An exposed β-strand edge poses a chemical problem: its backbone donors and acceptors are content with water, so a binder must replace those hydrogen bonds while fitting the polar and greasy side chains nearby. Here the edge belongs to a chaperone DnaJ C-terminal domain-containing protein from flowering plants (Mesangiospermae). All structures are predicted, and every verdict on binding is computed from them rather than measured.

Target sequence: MFGGGGGRAVKAAPIERKLPCSLEELYKGTTKKMKISREIADASGKTIPVEEILTIDVKPGWKKGTKITFPEKGNEKPNTIASDLVFIIDEKPHPVYTRDGNDLVATQKIPLADALTGHTVHLTTLDGRSLTVPISSVIHPGYEEVVRGEGMPLPKEPSKKGNLRVKFDIKFPARLTPDQKSGVKRLLGQ

Starting 64-residue minibinder: MSEEEKKRGKMIIFEVDEDVDEEEYSELQKKALRIIGGPMIFDNAKEFKEEAKKLIKEEEEEEE

Modelled complex:
Amino acid sequence: MFGGGGGRAVKAAPIERKLPCSLEELYKGTTKKMKISREIADASGKTIPVEEILTIDVKPGWKKGTKITFPEKGNEKPNTIASDLVFIIDEKPHPVYTRDGNDLVATQKIPLADALTGHTVHLTTLDGRSLTVPISSVIHPGYEEVVRGEGMPLPKEPSKKGNLRVKFDIKFPARLTPDQKSGVKRLLGQ
Amino acid sequence: MSEEEKKRGKMIIFEVDEDVDEEEYSELQKKALRIIGGPMIFDNAKEFKEEAKKLIKEEEEEEE
Repeated sequence: MFGGGGGRAVKAAPIERKLPCSLEELYKGTTKKMKISREIADASGKTIPVEEILTIDVKPGWKKGTKITFPEKGNEKPNTIASDLVFIIDEKPHPVYTRDGNDLVATQKIPLADALTGHTVHLTTLDGRSLTVPISSVIHPGYEEVVRGEGMPLPKEPSKKGNLRVKFDIKFPARLTPDQKSGVKRLLGQ
Repeated sequence: MSEEEKKRGKMIIFEVDEDVDEEEYSELQKKALRIIGGPMIFDNAKEFKEEAKKLIKEEEEEEE
């Protein structure tokens, strides 16, 4: 057919780029600026460099895989239709949180003594607030503490949020002293 | 380089996550565009600058 998209009007496949975002950025929303540079042909067939800044308004709650398309901003050769430029949201690893849909998951390593007697979790939220989660019950393996409304914003209703799920990795002592062994047997045994 | 990539033309993309010297970056972009054979994508302005300088240096050495 035609080399420049003449009678067919067919585009090349889009140029796709992952746009890595922190969970903080996806929580609060952010504006990202992308510099693009390309050559375009002028009327004489000479190429001219063109520079452009594309602005992406990342909305709160956007998820990995969200696509932002800039039509015909990808490439332009003589006698072709410029392809689309597509940015695809990606999530950077976070040291405290992982995301599960609209929920956030934080796994806390705690000593066995705290699991048995109570523990207060201290977290910094993705918007920088201090969050304190006191737990007075016994934290058994598989226990999850749910903090309502402390997850990610819902993309279509950002005033609503999912939940924070706090999971626990219970650290057992490598050894106990004889007094500790005796105490544990007396208090938790029959 | 694939025939599909050659048909797409030359392009440079990066995130502007810091203030940059616009004239310096425009010159680096022009020089890099002449060297590359298709789209090149960088994470940020710093990465682009570092890679562009490498590409330009390698091209100048080959012309010797």

The binder's first strand pairs with target K33 to S37, its second helix lies against target S37 to E39, P49 and E51, and its second strand meets target I15 and R17. Substitutions are always in the binder. Each candidate is built on and compared with the running best, initially the starting design.

## Candidate 1

Q: First-strand M11 packs against target I36, R38 and G74, while second-strand F42 has no steady target contact. Is M11Y with F42Q predicted to be neutral for binding?

A: No, it is predicted to be highly detrimental, and is dropped. No reliable complex emerges. A rigid ring may not fit where flexible methionine does, or losing F42 may unsettle the binder's fold.

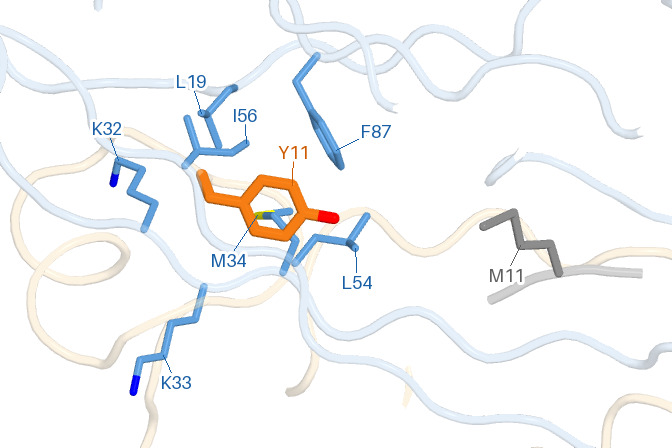
M11Y overlaid on the earlier pose near target M34, I56 and F87, with the old side chain gray, the new one orange and target residues blue. The close-ups each come from a single predicted structure, whose polar contacts are dashed; the discussion ignores those that don't recur across predictions.

## Candidate 2

Q: First-helix E4 grazes target A13, and first-strand I12 hydrogen-bonds backbone to backbone with target S37. Do E4V and I12P strengthen the modelled hold on the target?

A: No, predicted binding gets much weaker, and both are discarded. The binder finds no dependable placement. Proline lacks an amide hydrogen and distorts strands, making I12P the likelier cause.

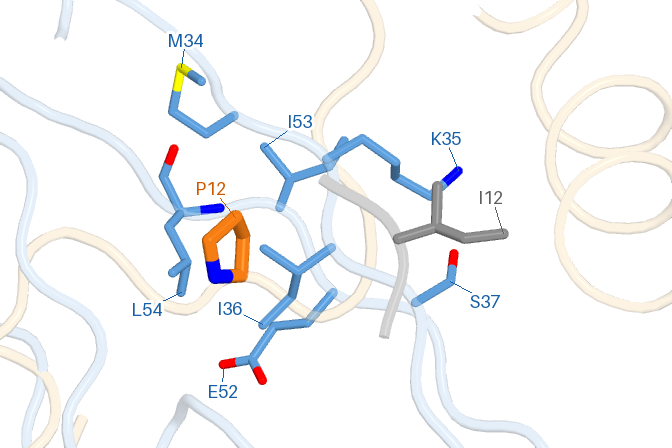
I12P overlaid on the earlier pose near target K35, I36 and S37.

## Candidate 3

Q: First-strand F14 pairs with the backbone of target K35 and packs against that residue. Rate F14Y as positive, negative or null for predicted affinity.

A: Positive, most likely, and this becomes the running best. Y14 keeps both interactions, while binder Q29 stops packing on K35. A hydroxyl may suit the exposed surroundings of a lysine, but no new contact explains the gain.

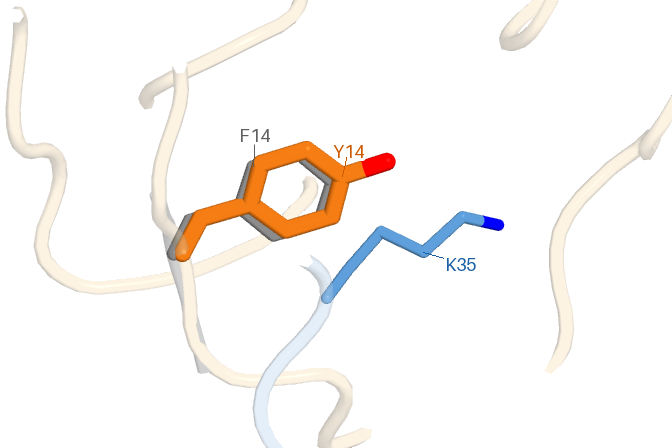
F14Y beside target K35.

## Candidate 4

Q: In the running best, second-strand F42 makes a backbone hydrogen bond to target R17. Is F42Y expected to increase affinity?

A: No, little change is expected, so F42 stays. Y42 keeps the bond, which needs no particular side chain, and presumably preserves the ring's role within the binder.

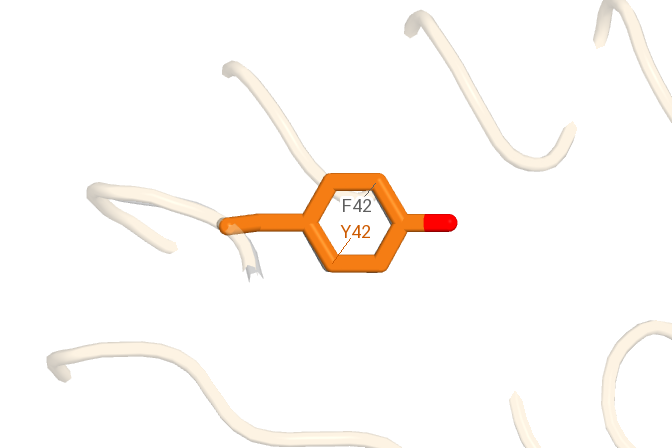
F42Y, with no target residue close enough to draw.

## Candidate 5

Q: Second-helix K30 rests on target P49, and loop residue D43 only brushes target R17 in this model. Would the binder be predicted to bind better or worse after K30Q and D43Y?

A: Much worse, apparently, and neither is kept. Q30 leaves P49 and skims target E51, while Y43 packs on target P20. Losing either lysine's long nonpolar stem or the negative charge near R17 could be responsible.

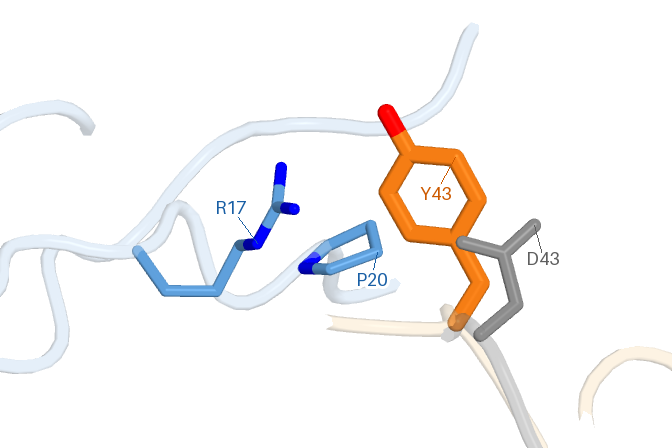
D43Y with target R17 and P20.

## Candidate 6

Q: Second-helix A32 makes no lasting target contact, and second-strand I41 packs on target R17. How would A32L and I41F change the modelled engagement?

A: They strengthen predicted engagement, and both join F14Y in the running best. F41 reaches target I15 as well as R17, plausibly because a broad ring covers more nonpolar surface. L32 stays off the target but could stabilize the helix, so neither earns sole credit.

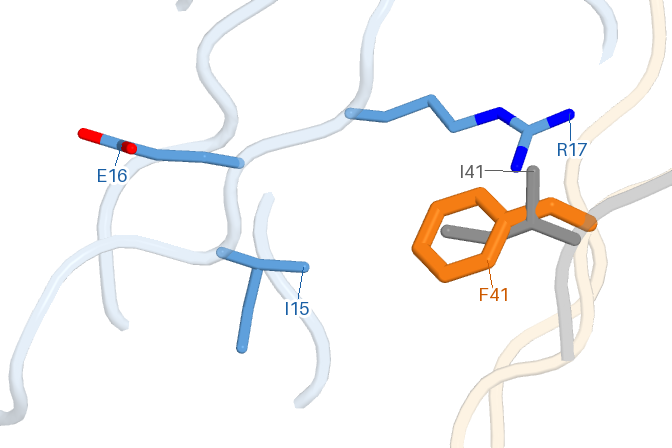
I41F with target I15, E16 and R17.

## Candidate 7

Q: Second-helix L33 lies against target S37, R38 and E39, and F41 covers target I15 and R17. Are L33Y and F41E together a neutral change for predicted binding?

A: No, they are computed to be severely detrimental, and are set aside. The model cannot place the binder confidently. Tyrosine may crowd leucine's spot, or glutamate may suit greasy I15 poorly despite the neighboring arginine.

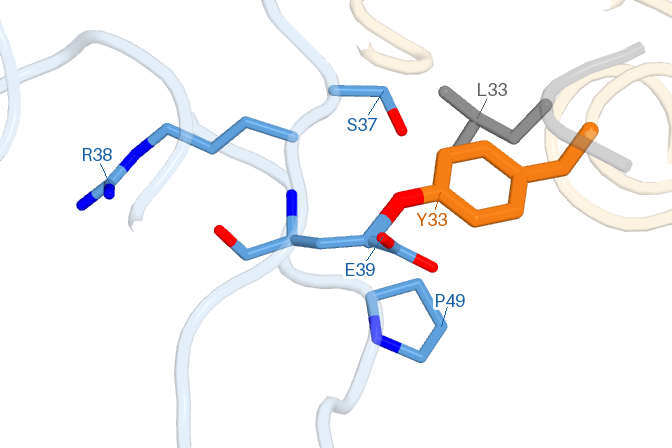
L33Y with target S37, R38, E39 and P49.

## Candidate 8

Q: F42, on the second strand, has no consistent target contact in the current running best. Does F42R strengthen the predicted hold?

A: No, predicted binding gets far weaker, so F42 remains. No trustworthy pose is found. With tyrosine tolerated here and glutamine part of another steep decline, the ring probably supports the binder's own fold.

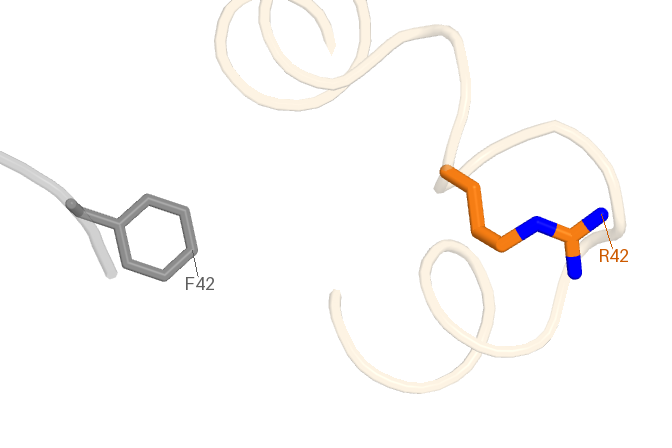
F42R overlaid on the earlier pose, with no target residue close enough to draw.

## Candidate 9

Q: Loop residue R8 grazes target K77, and first-strand I13 nestles among target I36, L85 and F87. Rate R8Y with I13W as positive, negative or null for predicted affinity.

A: Strongly negative, most likely, and the running best stands. Y8 packs on target I15. W13 keeps I36 and F87 but trades L85 for target R17 and M34, while binder K30 loses target P49. Tryptophan may be too bulky for this hydrophobic patch, though R8Y could contribute.

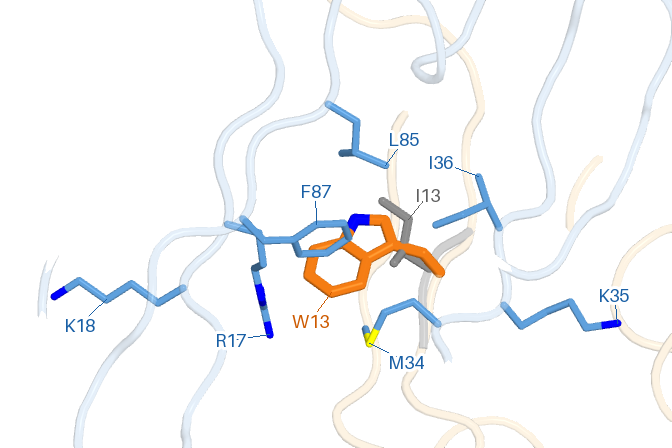
I13W among target R17, M34, I36, L85 and F87.

## Candidate 10

Q: First-strand E15 packs on target K32 and M34 and forms a salt bridge with K32. Second-helix Q29 packs against and hydrogen-bonds to target S37. Are E15Q and Q29I expected to increase affinity?

A: No, a large decrease is expected, and both are dropped. Q15 retains only M34, and I29 touches S37 without a hydrogen bond. Despite some new packing elsewhere, binder S26 loses its bond to target E51, L33 leaves S37 and M11 leaves I36. The second helix may be shifting, though neither substitution is isolated.

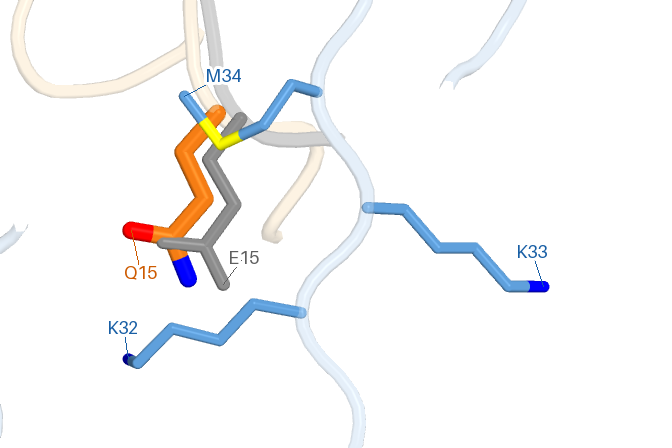
E15Q with target K32, K33 and M34.

## Candidate 11

Q: L33 reaches from the second helix to target S37, R38 and E39. Would predicted binding be better or worse after L33A?

A: Far worse, apparently, so leucine stays. A33 has no steady target contact, and binder K30 slips off target P49. A methyl group seems too short to seat the helix against the nonpolar parts of these polar residues.

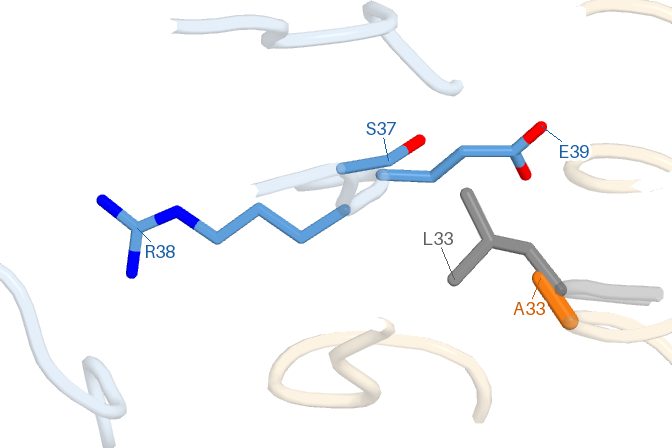
L33A with target S37, R38 and E39.

## Candidate 12

Q: E15 contacts target M34 and pairs its charge with target K32, while F41 lies over target I15 and R17. How would E15L and F41Y change the modelled engagement?

A: They leave predicted engagement about unchanged, and are not adopted. L15 packs on K32 and M34 without the salt bridge, and Y41 keeps both partners. Binder R8 gains a hydrogen bond to target A13's backbone, and binder V16 adds packing on target K33. The salt bridge thus looks dispensable if packing survives, though these gains may mask a cost.

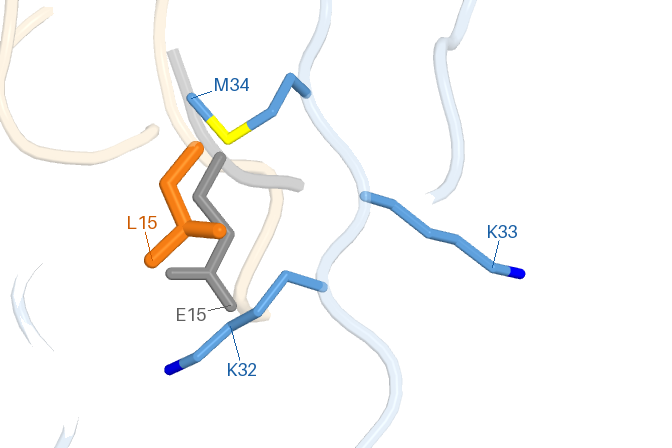
E15L with target K32, K33 and M34.

## Candidate 13

Q: Loop residue K10 lightly touches target S37, R38, E39 and N75, and L33 packs on the first three. Is K10Y with L33A neutral for predicted binding?

A: No, it is predicted to be very detrimental, and is discarded. Y10 packs on S37 to E39 and makes a backbone hydrogen bond to N75, while A33 loses contact. Binder Q29 stops packing on S37 and bonds to target E51, which binder S26 releases, and M11 loses target I36. Covering leucine's partners from the loop apparently cannot replace support from the helix.

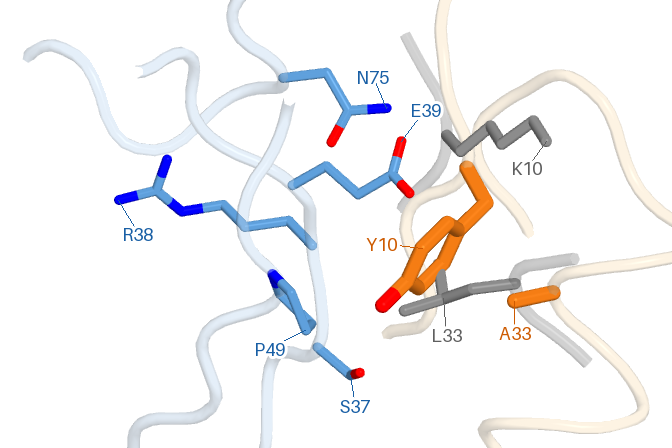
K10Y and L33A with target S37, R38, E39, P49 and N75.

## Candidate 14

Q: R8, in the loop before the first strand, makes only glancing contact with target K77. Does R8E strengthen the predicted hold?

A: No, predicted binding stays roughly where it was, and R8 is retained. E8 also just skims K77, and binder M11 loses its packing on target I36. The contact is probably too loose for charge reversal to matter.

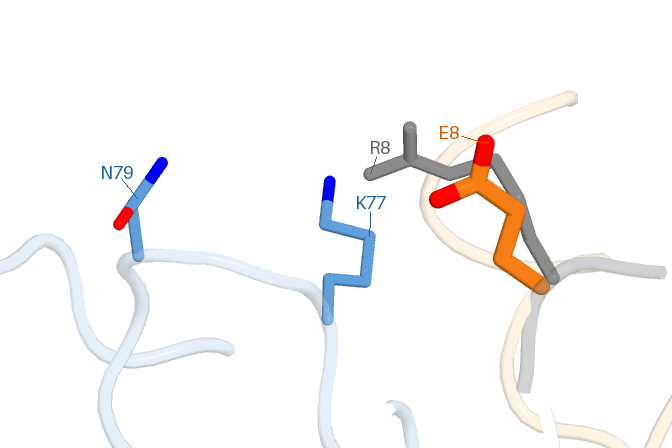
R8E near target K77 and N79.

## Candidate 15

Q: R8 brushes target K77, while V16, just past the first strand, pairs with target K33's backbone and packs on target K35. Rate R8Q with V16D as positive, negative or null for predicted affinity.

A: Sharply negative, most likely, and neither is carried forward. No convincing complex is predicted. Since position 8 tolerates glutamate, V16D is the stronger suspect: aspartate favors extended backbone less than valine does and offers little nonpolar packing.

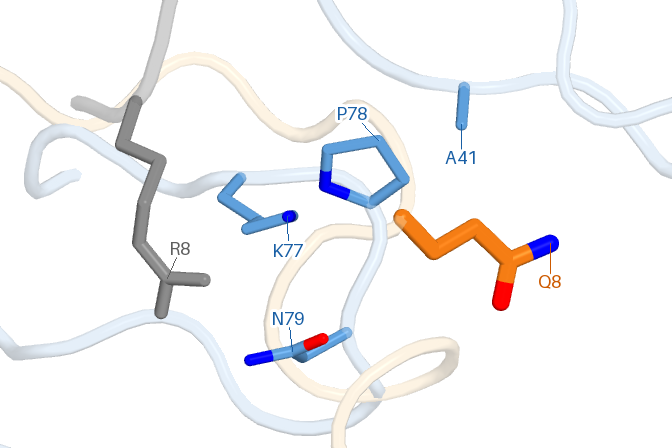
R8Q overlaid on the earlier pose near target K77, P78 and N79.

## What this target wants

The best design overall is candidate 6, carrying F14Y, A32L and I41F, with a confidently modelled interface and predicted binding far better than at the start.

Final sequence: MSEEEKKRGKMIIYEVDEDVDEEEYSELQKKLLRIIGGPMFFDNAKEFKEEAKKLIKEEEEEEE

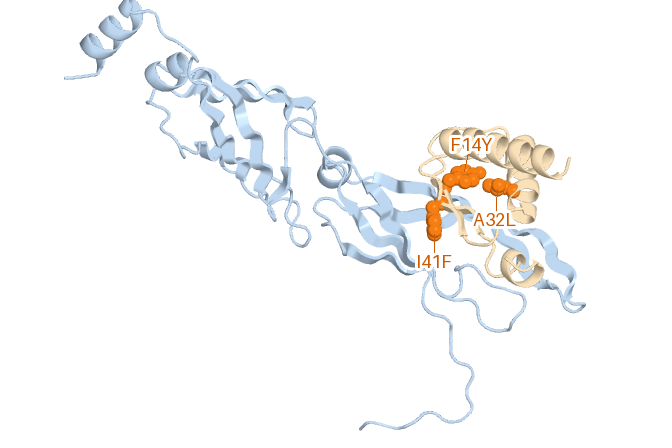
The final complex, with the target pale blue, the binder pale orange and side chains that differ from the start as orange spheres.

The predictions favor an unbroken binder strand, with positions 12, 14 and 16 pairing with the backbone of target S37, K35 and K33. Along it, they favor moderately sized hydrophobic residues at 11 and 13 against target I36, tyrosine at 14, valine at 16, and a side chain at 15 that packs on target K32 and M34.

On the second helix, leucine at 33 has the clearest support. The preferred design also has L32, polar S26 and Q29 bonding to target E51 and S37, and K30 on target P49. Aromatic rings are favored at 41, over target I15 and R17, and at 42, probably for the fold, with D43 near R17.

The predictions argue directly against alanine at 33 and arginine at 42. Less certainly, because these came in pairs, they disfavor proline at 12, large rings at 11, 13 and 33, and acidic residues at 16 and 41.